The target is a DUF6869 domain-containing protein from Xanthomonas.

Target sequence: MQGLSKRCLVLGNASTAKRSKTKMTMNMTPNDDLALASAWIELQHIPVETSNYDTLASAAVNLNNLCLTDEDRAWNLVKAVFESSSDEWVIENLGAGPVESLLDFHPSVTIKKIERYVAERPDFKKVLAHVWTSRLSTEHQQALSKSMR

Starting minibinder sequence: SKLKSLIELYPPEIEDFLLDVIDFAEKNPKPSDEKQKEQIEKFVEKYKDLDVDPLVLFEIARFIIRLGQQ

All structures and binding outcomes here are computed, and none has been measured.

R62Y leaves predicted affinity far below that of the starting sequence. In binder helix 4, Arg62 forms a salt bridge with the target's Glu100 and hydrogen bonds to its Ser101 and the backbone of Ala96 and Gly97. The tyrosine variant cannot be placed reliably, plausibly because a neutral ring cannot reproduce this polar network. Arg62 stays.

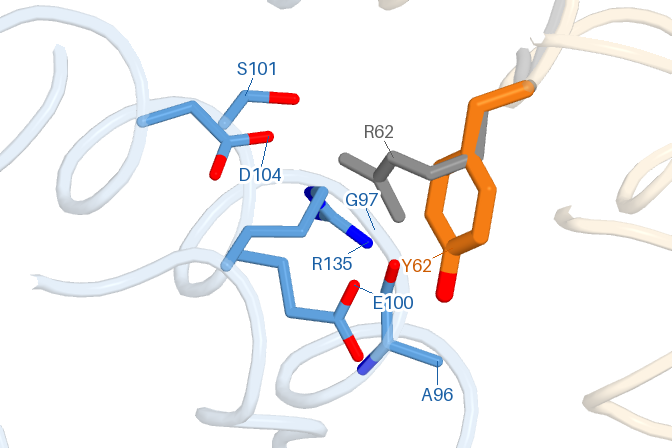
R62Y is overlaid on the earlier pose, with the old side chain gray, the new one orange and target residues including Glu100 and Ser101 blue. Only one of the repeated predictions is pictured each time, with dashes for its possible hydrogen bonds; some don't hold up in repeat predictions, and the text doesn't count them.

The L9F variant shows improved predicted binding. Leu9, in binder helix 1, only grazes the target, whereas Phe9 rests against the target's Asp54, Ala57, Ser58 and Val61. The larger ring probably fills space that leucine leaves open. The binder also shifts, bringing its Gln36 and Phe58 against target Trp132. This variant becomes the parent sequence.

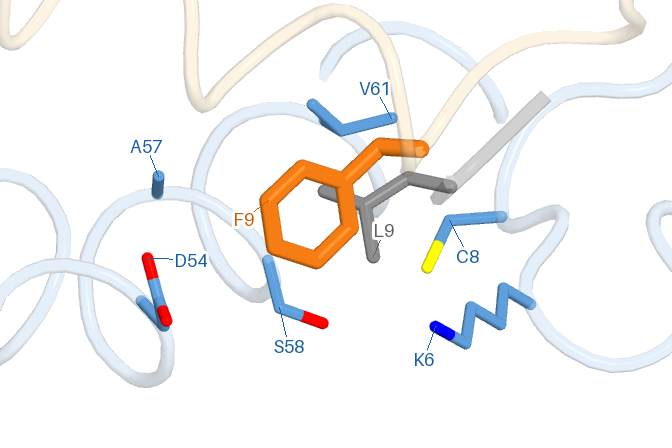
L9F is shown with target Asp54, Ala57, Ser58 and Val61.

Following E13A, the modelled complex is about equally stable. Neither glutamate nor alanine at this binder loop position makes a lasting contact with the target, which may explain the tolerance despite a shift in pose. The substitution is not kept.

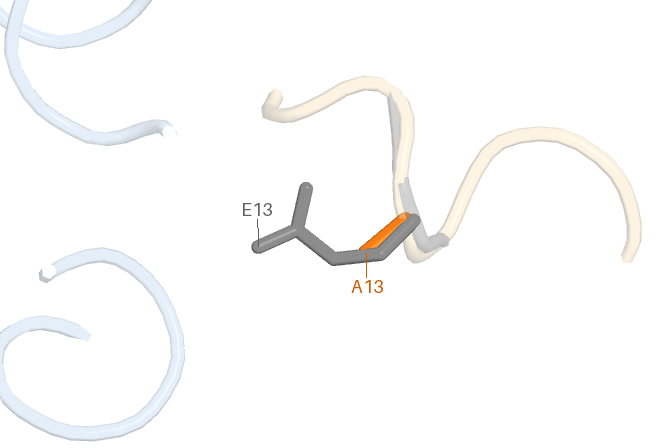
E13A is shown with the old binder overlaid on the new pose and no target residue near enough to draw.

In the K37E variant, the predicted association is far stronger than in the parent sequence. Lys37, in binder helix 3, lies against target Trp132 and hydrogen bonds to target Ser134. Glu37 instead forms a salt bridge with target Arg135. The gain may come from this pairing or from removing a positive charge near that arginine. The parent sequence now carries L9F+K37E.

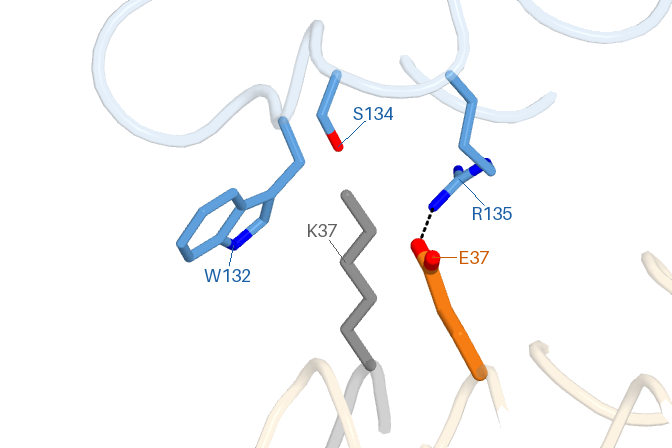
K37E is shown with target Trp132, Ser134 and Arg135.

With R62I, predicted affinity falls sharply. The binder's Ile62 only brushes target Arg135, and the salt bridge to target Glu100 disappears along with the arginine's hydrogen bonds. Together with R62Y, this suggests that the site needs a long, positive side chain for which hydrophobic bulk is no substitute. Arg62 is retained.

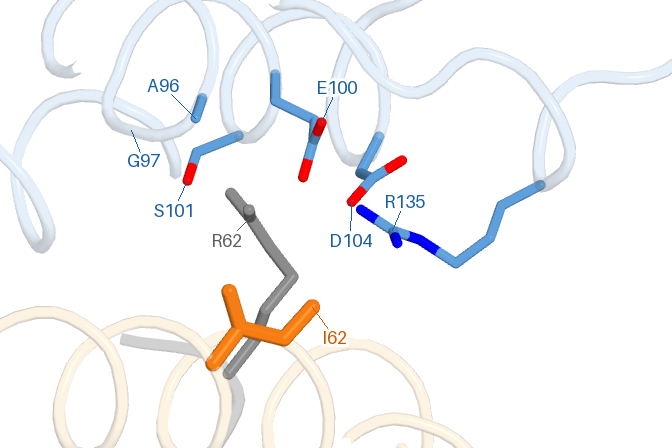
R62I is shown with target Ala96, Gly97, Glu100, Ser101 and Arg135.

The E8K variant shows essentially unchanged predicted binding. Glu8, in binder helix 1, has no steady partner, while Lys8 forms a salt bridge with target Asp54. The pose shifts and binder Val56 leaves target Leu68, which may offset any benefit. The parent sequence keeps Glu8.

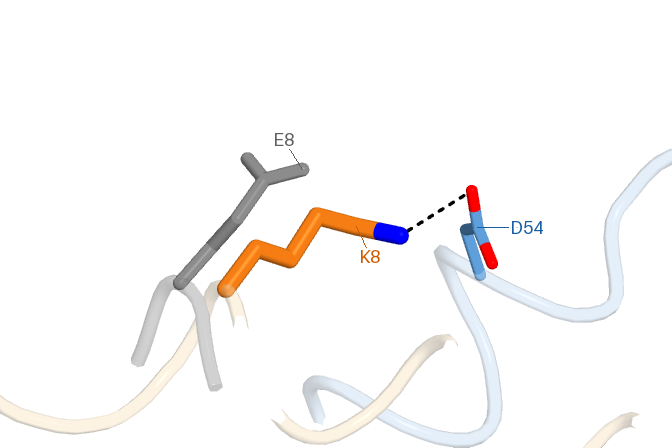
E8K is shown with target Asp54.

Following E59L, the complex is predicted to be far less stable. Glu59, in binder helix 4, hydrogen bonds to the target's Ser101 and lies against its Asp104 and Phe105. Leucine would remove the like-charge pairing with Asp104, yet the variant has no dependable pose. This largely polar patch seems poorly suited to a side chain with no polar group, and the substitution is dropped.

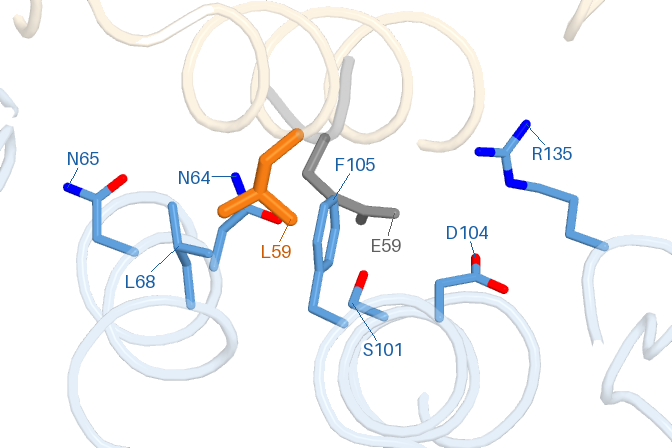
E59L is shown with target residues including Ser101, Asp104 and Phe105.

In the V56I variant, modelled binding is about as strong as in the parent sequence. Val56, in binder helix 4, touches target Leu68, and isoleucine reaches target Leu11 as well, while binder Asp51 loses a hydrogen bond to target Asn13. The hydrophobic patch appears to accept either side chain. Val56 stays.

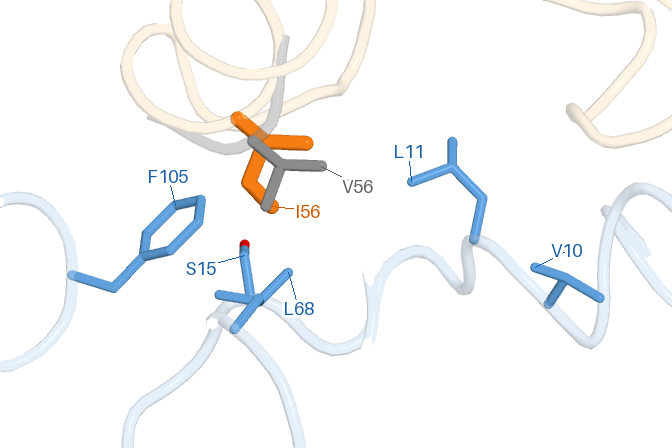
V56I is shown with target Leu11, Leu68 and Phe105.

F58I greatly diminishes predicted affinity. Phe58, in binder helix 4, lies against target Arg135, but Ile58 finds no steady contact, and the binder also loses packing against target Leu11 and Asn13. An aromatic face can interact favorably with arginine, which is probably what the shorter, branched isoleucine lacks. Phe58 is kept.

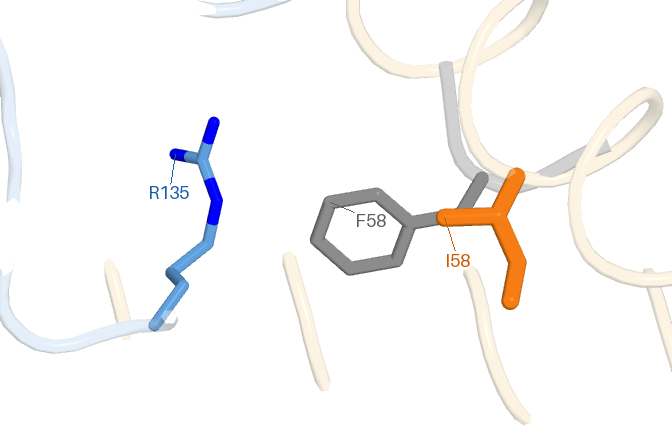
F58I is shown with target Arg135.

The E59K variant shows improved predicted binding. Where the binder's Glu59 sits near the like charge of target Asp104, Lys59 forms salt bridges with both target Glu100 and Asp104 and still touches target Phe105. Matching this acidic patch apparently outweighs the lysine's nearness to target Arg135 and the loss, in a shifted pose, of hydrogen bonds from binder Arg62 to target Gly97 and Ser101. The parent sequence becomes L9F+K37E+E59K.

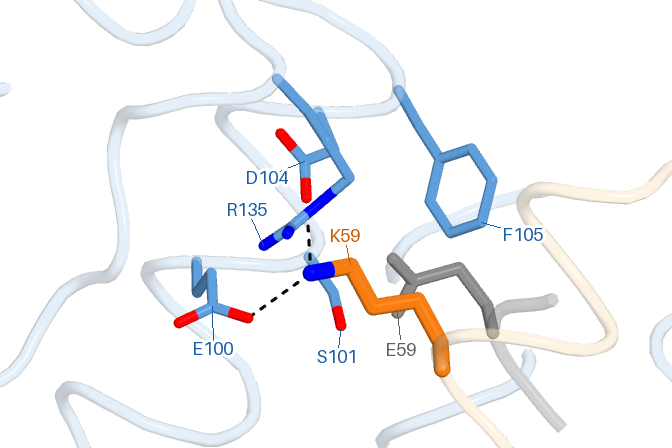
E59K is shown with target Glu100, Asp104, Phe105 and Arg135.

Following E37Q, the computed complex is about as stable as before. Binder Gln37 stays against target Trp132 but gives up the glutamate's hydrogen bond to target Ser134 and salt bridge with target Arg135. That bridge therefore looks dispensable here, and K37E may owe its gain mainly to the removal of lysine. Glu37 remains in the parent sequence.

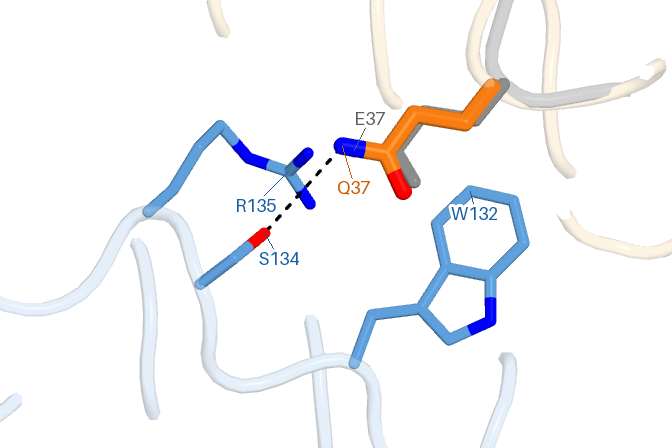
E37Q is shown with target Trp132, Ser134 and Arg135.

In the L67S variant, the predicted association is far weaker. Leu67, late in binder helix 4, rests on target Leu43, whereas serine only skims the target's Gln44, Val48, Trp89 and Asn93. The pose shifts and the contacts of binder helix 1 rearrange, suggesting that leucine acts as a hydrophobic anchor. It is retained.

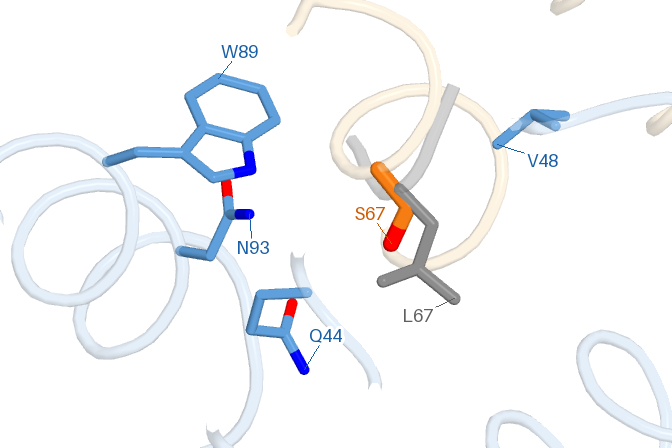
L67S is shown with target Gln44, Val48, Trp89 and Asn93, the old binder overlaid on the new pose.

With P11K, predicted affinity drops steeply. The binder's loop residue Pro11 has no lasting target contact, while Lys11 touches target Leu9. Binder Glu37 loses its salt bridge, but E37Q tolerates that same loss, so the contacts do not explain the result. Proline may help hold the loop in shape, and it stays.

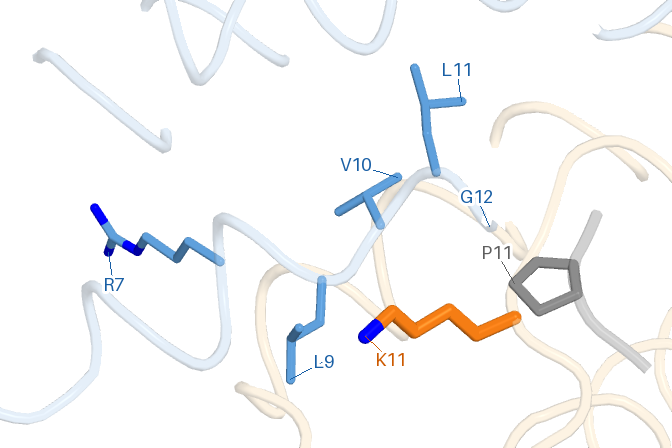
P11K is shown with target Arg7, Leu9 and Leu11.

The E8R variant shows about the same predicted binding as the parent sequence. Binder Glu8 makes only glancing contact with target Arg7, and Arg8 is just as marginal against target Gly12, Asn13 and Asp54. As with E8K, reversing this charge seems to matter little, and the substitution is not adopted.

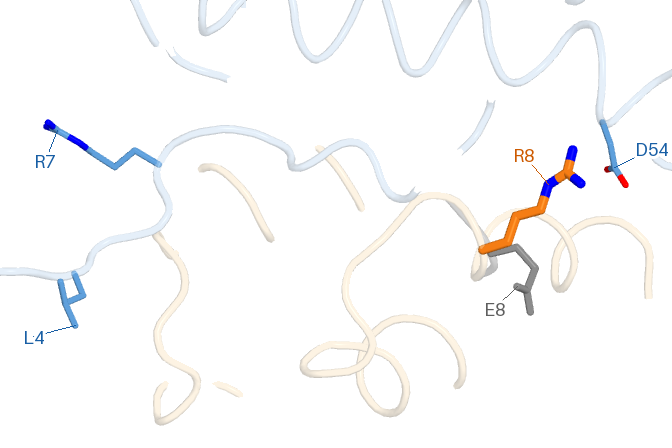
E8R is shown with target Leu4, Arg7 and Asp54.

Following Y10L, the modelled stability of the complex is roughly unchanged. In the binder loop, Tyr10 grazes target Arg7 and Val61, while Leu10 settles against Val61. The binder shifts, gaining contacts with target Tyr53 and Ala57 but losing others with target Val48, Glu49 and Asp54, in what looks like an even trade. Tyr10 stays.

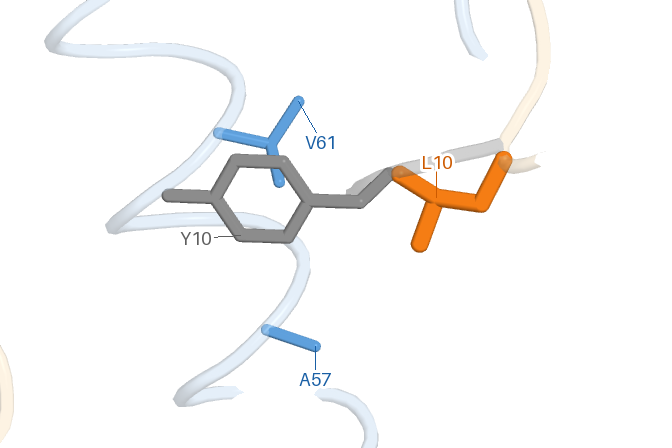
Y10L is shown with target Ala57 and Val61, the old binder overlaid on the new pose.

In the V56N variant, binding is expected to be far weaker. In the current parent sequence, binder Val56 sits against target Leu11 and Phe105, but asparagine hardly engages either, and the pose moves. Since isoleucine is tolerated here, the likely problem is a polar amide facing a hydrophobic surface. Val56 is kept.

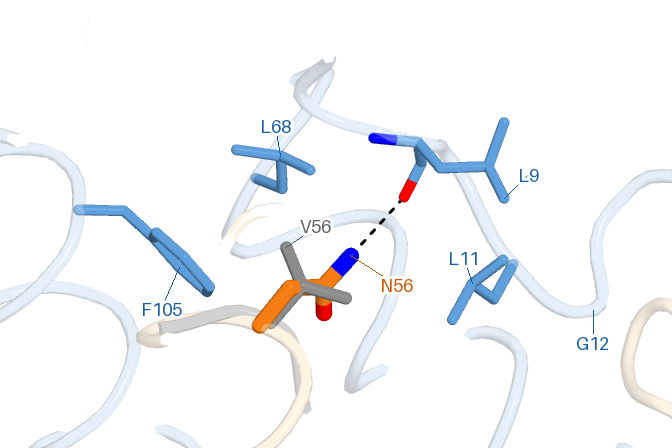
V56N is shown with target Leu11, Leu68 and Phe105.

L55F lowers predicted affinity by a large margin. Leucine and phenylalanine at this position in binder helix 4 both touch target Asp104 and Phe105, so the local contacts offer no explanation. The binder does shift, and its helix 1 loses contacts with target Val48, Asp54 and Ser58, perhaps because the larger ring tilts it. The substitution is dropped.

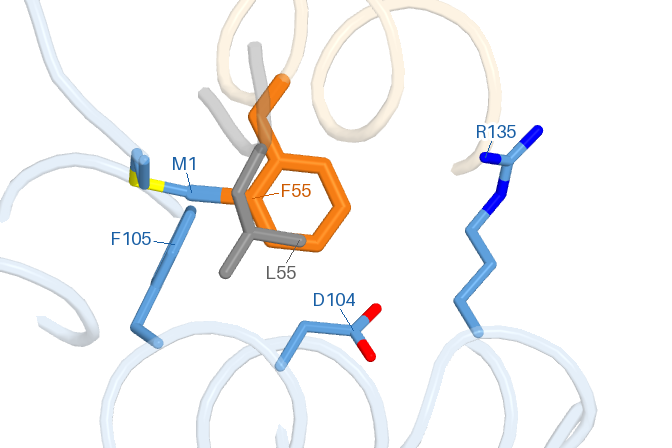
L55F is shown with target Asp104, Phe105 and Arg135.

The best design overall is L9F+K37E+E59K. It has a confidently modelled interface and is predicted to bind far better than the starting sequence.

Final sequence: SKLKSLIEFYPPEIEDFLLDVIDFAEKNPKPSDEKQEEQIEKFVEKYKDLDVDPLVLFKIARFIIRLGQQ

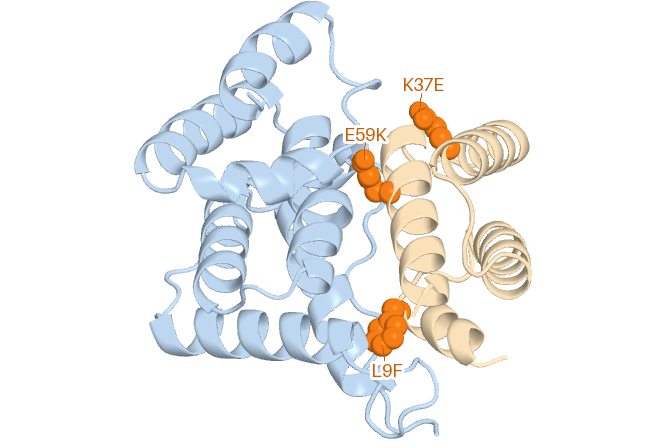
The final complex is shown with the target pale blue, the binder pale orange and the side chains of L9F+K37E+E59K as orange spheres.

The predictions favor a binder whose helix 4 carries most of the interface, with long, positive side chains at Lys59 and Arg62 facing the target's acidic Glu100 and Asp104 patch. Around them, they favor closely fitted hydrophobic residues on the binder: leucine at 55 against target Phe105, valine or isoleucine at 56 near target Leu11, an aromatic ring at 58 against target Trp132 and Arg135, and leucine at 67 against target Leu43. Outside that helix, they prefer binder Phe9 against target Ala57, Ser58 and Val61, glutamate or glutamine at binder position 37, and proline at 11. Binder positions 8, 10 and 13 tolerate the substitutions tried. The models disfavor hydrophobic replacements at binder positions 59 and 62, small polar residues at 56 and 67, a bulkier ring at 55, loss of the ring at 58, and lysine at 11 or 37.